# A nanobody against a cyanobacterial MpsC domain protein

The target is the Na+-translocating membrane potential-generating system MpsC domain-containing protein from Cyanobacteriota.

Target sequence, possibly a single domain: MEIPKPTKGQLERNLSQRIQGLYRSYLESQPAEVACQIFDNKIAIVLDNFMTRPVQLLAEQGKRELAQQVRFNLNKALEPQLKALIEEVVGVPVIDWLSDAKLESGHIGTIAILAATPELGQEASTTAVKSEKAIADGDE

Starting nanobody, numbered sequentially along the chain: QVQLVESGGALVQPGGSLRLSCAASGFTISGKYMRWYRQAPGKEREWVAGMSSDRLVTSYEDSVKGRFTISRDDARNTVYLQMNSLKPEDTAVYYCNVAELGSYWGQGTQVTVSS

Folding the sequences together gives this model.
């Protein structure tokens, strides 16, 4: 029995949920939102309103530069686990990682580059219509 | 003791097929991202195929797509690579790997495709 491949959207939601779990597990804090979008061999990941309590306290005391340095280094420390998580979910190695964080907005933005495009389940598209023959044309 | 043992490599003619096996012991493959690599003489080890930890996503390096199929049997703790339409360029030692074992690599299994 064949297990159906996930659609792009299903995989993106799985990544978002797993990333929130990772932050909860390692930092006892999680982003308010995680947005993931897979395109070609790349994944865009945006985290909203992520701040640990120590970082938040520093920012509230007006120590903005220190708060940003701590936040940046915490994110850097999690990179190996984030890469491993992504690879586990998408089944493809991560070969490059471009990430930055902005204290004022609370956003962390990342582009992960993959070794190949993950094989995904069929979505309604013009490409799928061209390639698929079995059911659309019946007994031919 | 943690171990990955590859087997099934052989000498085959172009166009032939082989099925490689990777038996894991000392840990369970269930829930893990399992992957195959290969290393041709004089070249770096390269990723060939992968299967996500939930087994729902498979991916392949472009040159093997459509010819190779990764599969796994979690109950037997074994990963497979079905290789069809083999070409001389597929000649290499093949390894399975799991990222959690870091730089661990087994002995590999030799696949040789020649006339």
């Amino acid at each position: 029995m064949e297990i159906p491949k996930p659609t792009k959207g299903q995989l993106e939601r799985n990544l978002s949920q797993r990333i929130q779990g990772l932050y909860r597990s390692y930092l006892e804090s999680q982003p308010a939102e995680v947005a993931c979008q897979i395109f070609d061999n790349k994944i865009a990941i945006v985290l909203d309103n992520f701040m640990t309590r120590p970082v938040q306290l520093l920012a509230e005391q007006g120590k903005r530069e220190l708060a940003q340095q701590v936040r940046f280094n915490l994110n850097k420390a999690l990179e190996p686990q984030l890469k491993a998580l992504i690879e586990e979910v998408v089944g493809v190695p991560v070969i490059d990682w471009l990430s930055d964080a902005k204290l004022e907005s609370g956003h962390i933005g990342t582009i992960a580059i993959l070794a190949a495009t993950p094989e995904l389940g069929q979505e309604a598209s013009t490409t799928a219509v061209k390639s698929e023959k079995a059911i659309a044309d019946g007994d031919e | 003791q943690v171990q990955l043992v590859e087997s099934g490599g052989a000498l085959v003619q172009p166009g032939g097929s082989l099925r490689l096996s990777c038996a894991a012991s000392g840990f369970t493959i269930s829930g893990k991202y399992m992957r195959w690599y290969r290393q041709a003489p004089g070249k770096e080890r390269e990723w060939v195929a992968g299967m996500s930890s939930d087994r729902l996503v498979t991916s392949y390096e472009d040159s093997v797509k459509g010819r190779f199929t990764i599969s796994r049997d979690d109950a037997r703790n074994t990963v497979y690579l079905q290789m069809n339409s083999l070409k001389p360029e597929d000649t290499a030692v093949y390894y399975c790997n799991v990222a959690e074992l870091g730089s661990y690599w087994g002995q590999g299994t030799q696949v040789t495709v020649s006339s």

Every structure and outcome described here is a computational prediction, not a measurement.

## The CDR2 loop

The first mutant has arginine in place of Ser52 and threonine in place of Arg55, both in the nanobody's CDR2. Predicted binding is weaker, so the starting design remains the incumbent, the best design so far. Ser52 grazes target Glu88, Val89 and Gly91, and Arg55 grazes target Ile3. The mutant has no reliable placement on the target, and neither mutation can be blamed separately.

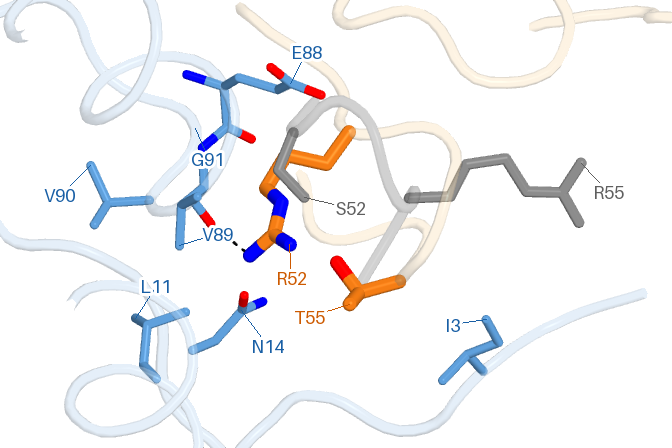
Arginine in place of Ser52 and threonine in place of Arg55, with old side chains gray, new ones orange, and target residues, including Ile3, Glu88 and Val89, blue. Here and below, any dashes link polar atoms that lie close in one sampled model; the text counts only contacts that most of the models share.

With histidine in place of Gly50 and tryptophan in place of Leu56, predicted affinity falls. Gly50 lightly touches target Gly91, while Leu56 rests against target Ile3 and Pro6. Both replacements add bulk, so either may crowd the interface, but the mutant's position is too uncertain to tell.

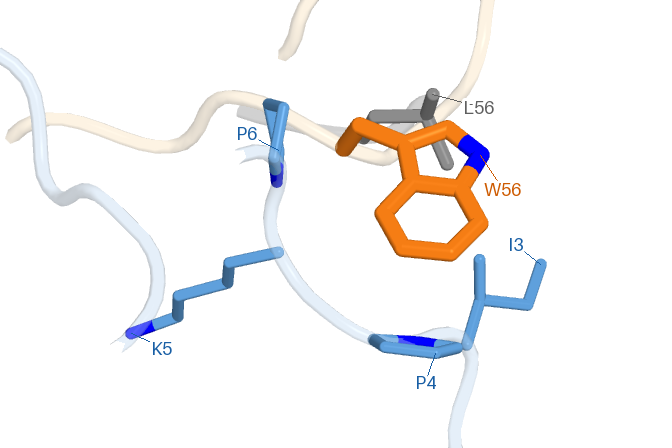
Tryptophan in place of Leu56, laid onto the incumbent's pose beside target Ile3 to Pro6.

Threonine in place of Val57 makes computed binding go down. The valine sits among target Pro6, Leu11 and Val90, and no dependable arrangement emerges for the mutant. Threonine has nearly the same shape but trades a methyl group for a hydroxyl, which suggests that this nonpolar patch accepts polarity poorly.

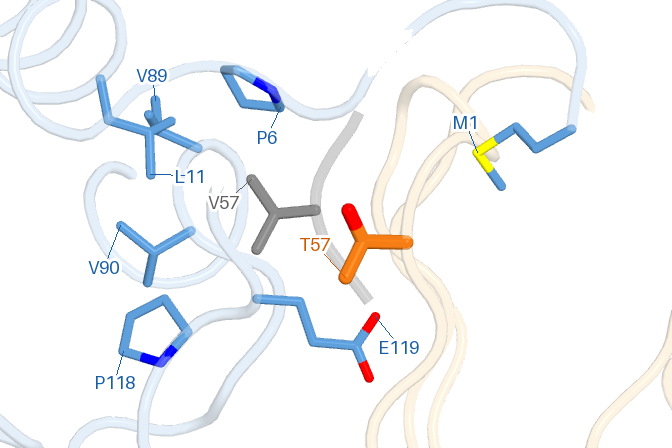
Threonine in place of Val57, with target Pro6, Leu11 and Val90.

Alanine in place of Ser59 gives much stronger predicted binding, and this mutant becomes the incumbent. Both side chains lie against target Val92, and removing the hydroxyl plausibly makes a better match to that hydrocarbon surface. Elsewhere, nanobody Tyr33 gains a hydrogen bond to the backbone of the same valine.

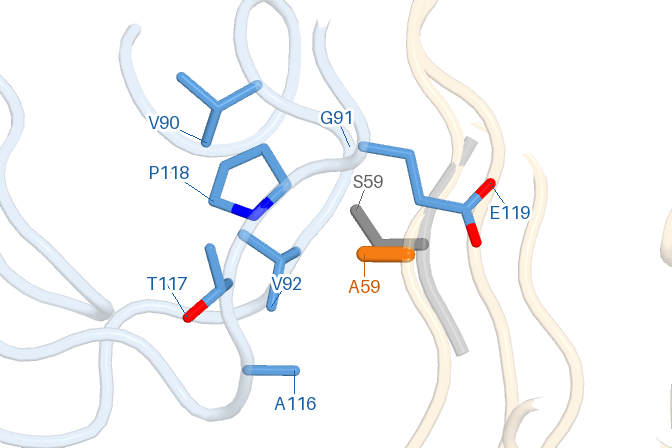
Alanine in place of Ser59, with target Val92, Ala116 and Pro118.

## Around target Glu88 and the N-terminal loop

In CDR3, leucine in place of Glu100 makes predicted affinity fall. Glu100 lies near the like-charged target Glu88, whereas the leucine just brushes that residue. Removing a repulsion might be expected to help, so the contacts do not explain the result.

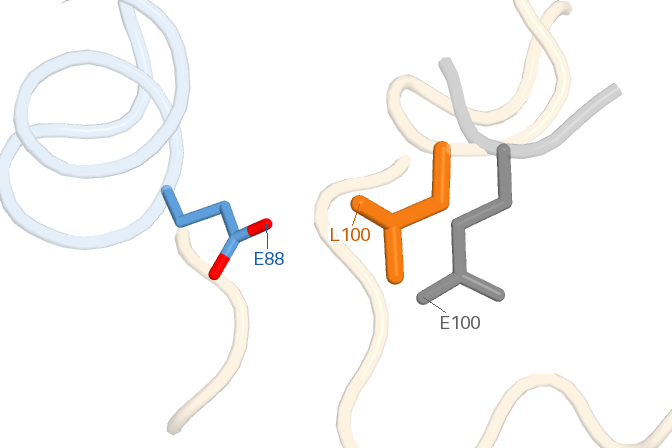
Leucine in place of Glu100, with target Glu88.

With isoleucine in place of Leu56 in CDR2, computed binding goes down sharply. Leucine leans on target Ile3 and Pro6, but the mutant cannot be positioned with confidence. Since the two side chains are nonpolar isomers, shape is the likely cause: isoleucine branches closer to the backbone and may suit the loop less well.

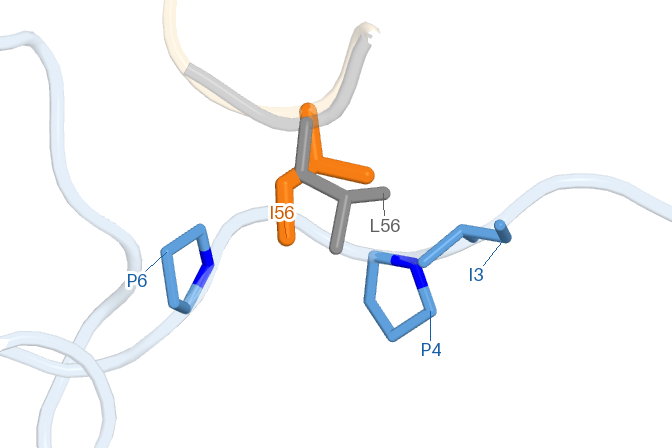
Isoleucine in place of Leu56, with target Ile3, Pro4 and Pro6.

The next mutant combines threonine in place of Ser52 with isoleucine in place of Leu56, and predicted binding is much weaker. Thr52 presses on target Glu88, where serine only skims target residues 88 to 91, and Ile56 keeps target Pro6 but loses Ile3. Nanobody Tyr33 loses its packing and hydrogen bond with target Val92, and nanobody Ser53 loses its backbone hydrogen bond with target Glu88. Isoleucine alone already causes a large loss, so threonine's share is unknown.

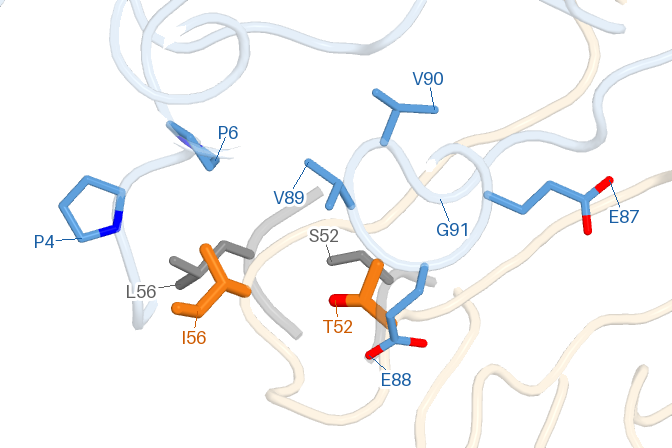
Threonine in place of Ser52 and isoleucine in place of Leu56, with target Pro6 and Glu87 to Gly91.

Given valine in place of Tyr33 in CDR1 and glycine in place of Ser52, predicted affinity falls steeply. Tyr33 spreads across target Glu87, Glu88, Gly91 and Val92 and bonds to the Val92 backbone, while Ser52 makes light contact nearby. The mutant's pose is unresolved. Valine probably lacks the ring's reach and glycine may loosen CDR2, but their effects are not separated.

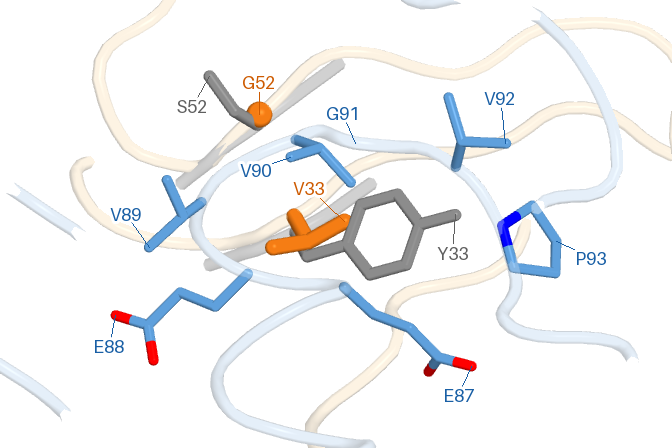
Valine in place of Tyr33 and glycine in place of Ser52, with target Glu87 to Pro93.

## The second half of CDR2, and CDR3

With serine back in place of Ala59 and serine in place of Gly102 in CDR3, computed binding goes far down. Ala59 sits against target Val92, Gly102 has no lasting target contact, and the mutant finds no convincing pose. Undoing the earlier gain at position 59 is the likelier cause, although position 102 may contribute.

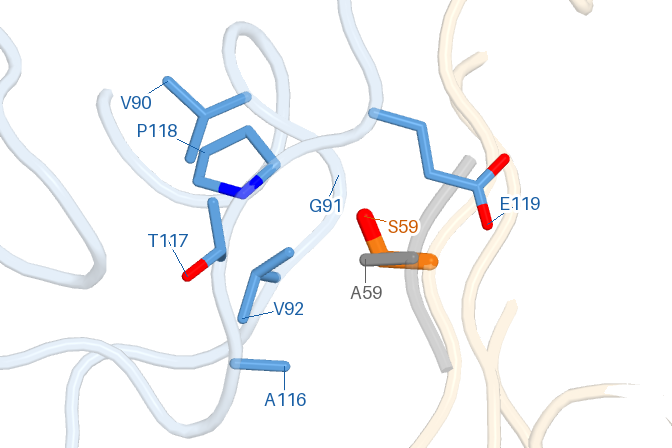
Serine in place of Ala59, with target Val92, Ala116 and Pro118.

Phenylalanine in place of Val57 leaves predicted binding much weaker. In the incumbent, the valine nestles among target Pro6, Leu11, Val90 and Pro118; the mutant's contacts are uncertain. The ring is probably too large, which, together with the threonine result, suggests that this site is sensitive to both size and polarity.

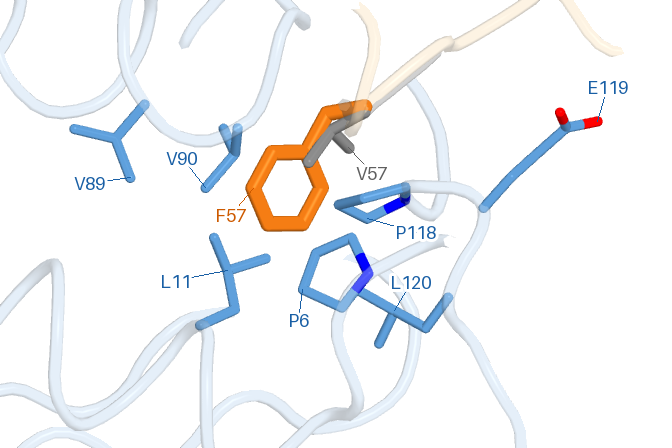
Phenylalanine in place of Val57, laid onto the incumbent's pose among target Pro6, Leu11, Val90 and Pro118.

With glycine in place of Arg55, predicted affinity rises, and the mutation joins Ala59 in the incumbent. Neither residue makes steady contact with the target, and nanobody Leu56 even loses its packing against target Pro6. The contacts offer no explanation, though glycine's backbone freedom may ease the turn of CDR2.

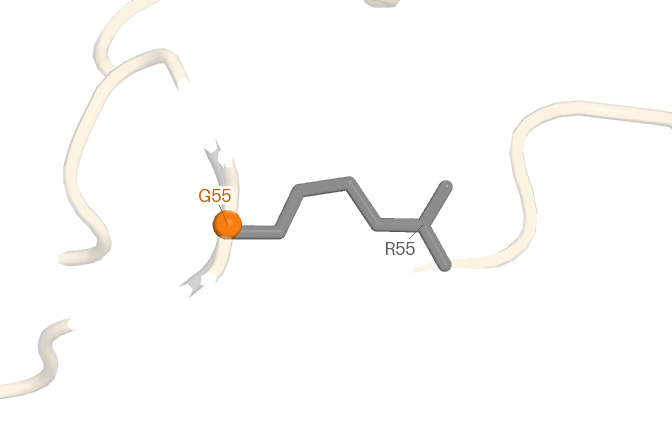
Glycine in place of Arg55, with no target residue near enough to draw.

Proline in place of Ala99 and aspartate in place of Ser103, both in CDR3, make computed binding go up, and both pass into the incumbent. Neither position consistently touches the target before or after, and nanobody Tyr33 loses its hydrogen bond to target Val92. An indirect effect on loop shape or charge is possible, but neither mutation can be credited alone.

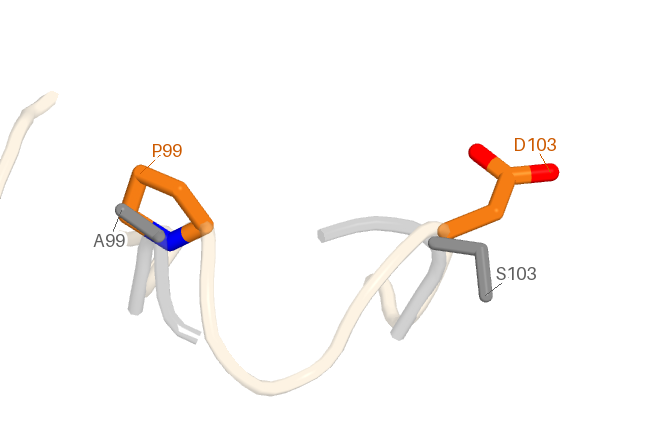
Proline in place of Ala99 and aspartate in place of Ser103, with no target residue near enough to draw.

## CDR1 and the neighbouring face of CDR2

In CDR1, arginine in place of Tyr33 and glutamate in place of Arg35 give weaker predicted binding. Arg33 forms a salt bridge with target Glu87 and still lies against Glu87 and Gly91, but gives up tyrosine's contacts with target Glu88 and Val92. Glu35 rests on target Pro93, whereas Arg35 only grazes that residue and target Glu87. The new salt bridge apparently does not make up for what the two mutations cost.

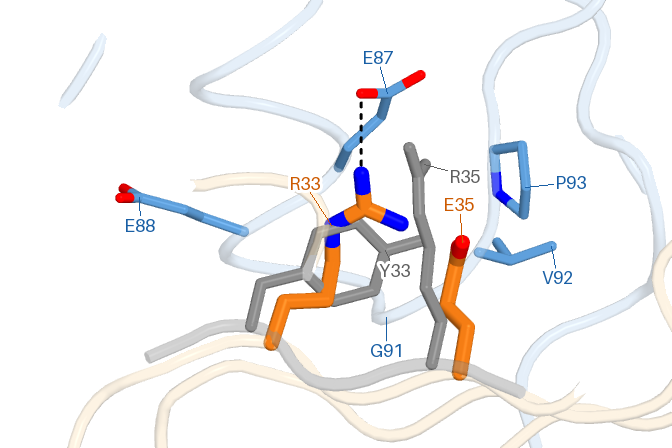
Arginine in place of Tyr33 and glutamate in place of Arg35, with target Glu87, Glu88, Val92 and Pro93.

With glutamate in place of Ser52, predicted affinity falls sharply. Serine lightly touches target Glu88 through Gly91, at the end of a helix, and the mutant has no trustworthy placement. A longer, charged side chain may be hard to fit here and may also be repelled by target Glu88.

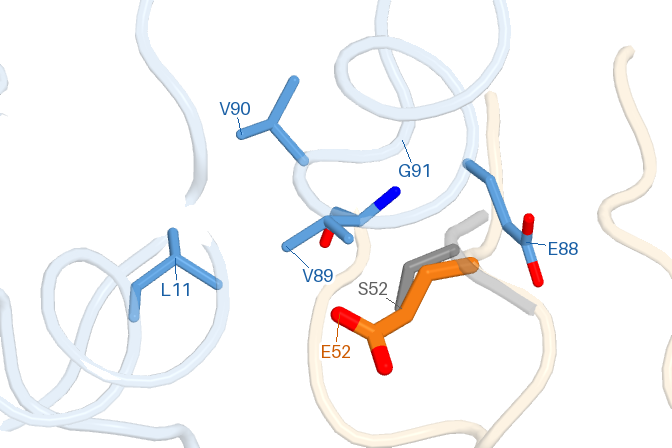
Glutamate in place of Ser52, with target Leu11 and Glu88 to Gly91.

Leucine in place of Gly50 and arginine in place of Leu56 send computed binding far down. Gly50 just reaches target Gly91 and Leu56 rests on target Ile3, while the mutant's orientation is unsettled. Crowding at position 50 and loss of a fitted nonpolar contact at position 56 are both plausible causes.

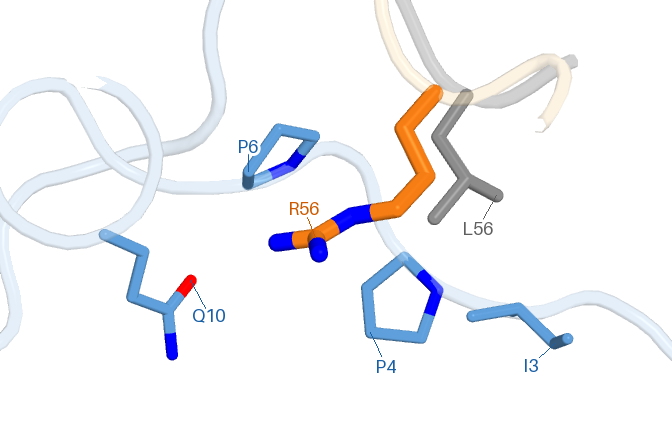
Arginine in place of Leu56, laid onto the incumbent's pose beside target Ile3, Pro4, Pro6 and Gln10.

With arginine in place of Ser52 and serine in place of Ala59, predicted binding is much weaker. Ser52 skims the end of the target helix and Ala59 meets target Val92, but the new residues cannot be located reliably. Arginine may be too bulky, and serine restores a hydroxyl already disfavored at position 59. Either could account for the loss.

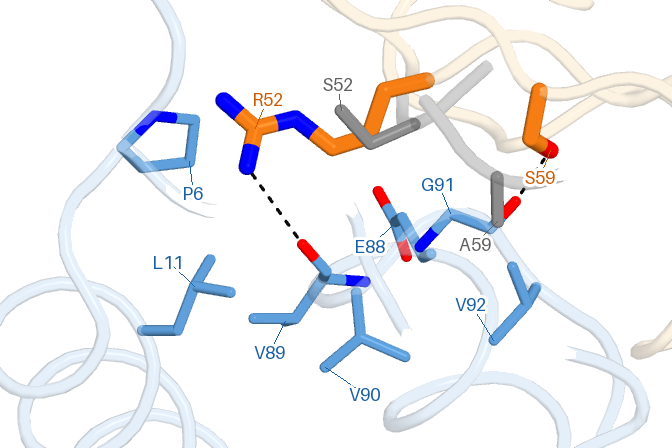
Arginine in place of Ser52 and serine in place of Ala59, with target Leu11 and Glu88 to Val92.

## The whole interface

The best design overall has glycine in place of Arg55, alanine in place of Ser59, proline in place of Ala99 and aspartate in place of Ser103. Its predicted binding is much stronger than that of the starting nanobody, and its interface is modelled with moderate confidence.

Final sequence: QVQLVESGGALVQPGGSLRLSCAASGFTISGKYMRWYRQAPGKEREWVAGMSSDGLVTAYEDSVKGRFTISRDDARNTVYLQMNSLKPEDTAVYYCNVPELGDYWGQGTQVTVSS

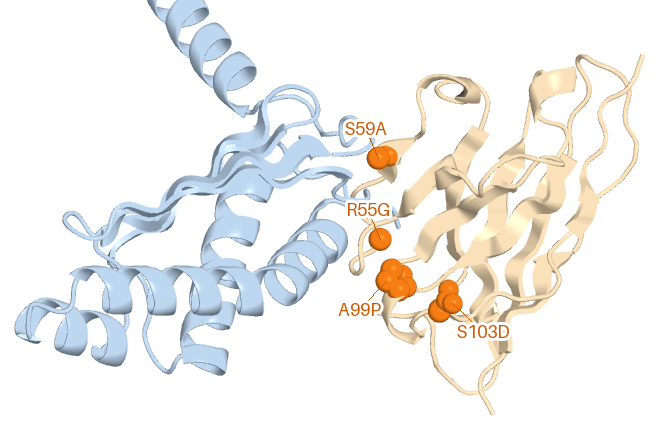
The final complex, with the target pale blue, the nanobody pale orange and the side chains that differ from the start as orange spheres.

The predictions favor a closely fitted, largely nonpolar interface supported by hydrogen bonds. Nanobody Tyr33 covers target Glu87, Glu88, Gly91 and Val92. In the framework, Trp47 lies against target Val92, Pro93, Ala115 and Ala116, and Tyr60 against target Glu119. Nanobody Ser53 and Thr58 make backbone hydrogen bonds with target Glu88 and Glu119, respectively. Positions 47, 53, 58 and 60 are untested by mutation.

The clearest preferences are in CDR2: a small nonpolar alanine at 59, a compact nonpolar valine at 57, leucine over isoleucine at 56, a small neutral serine over glutamate at 52, and glycine over arginine at 55. Paired mutations give less direct support for keeping the aromatic Tyr33 and tiny Gly50, and for adopting Pro99 with Asp103. The predictions disfavor a hydroxyl at 57 or 59, a large ring at 57, leucine at 100 and, less certainly, added bulk at 50 or 52.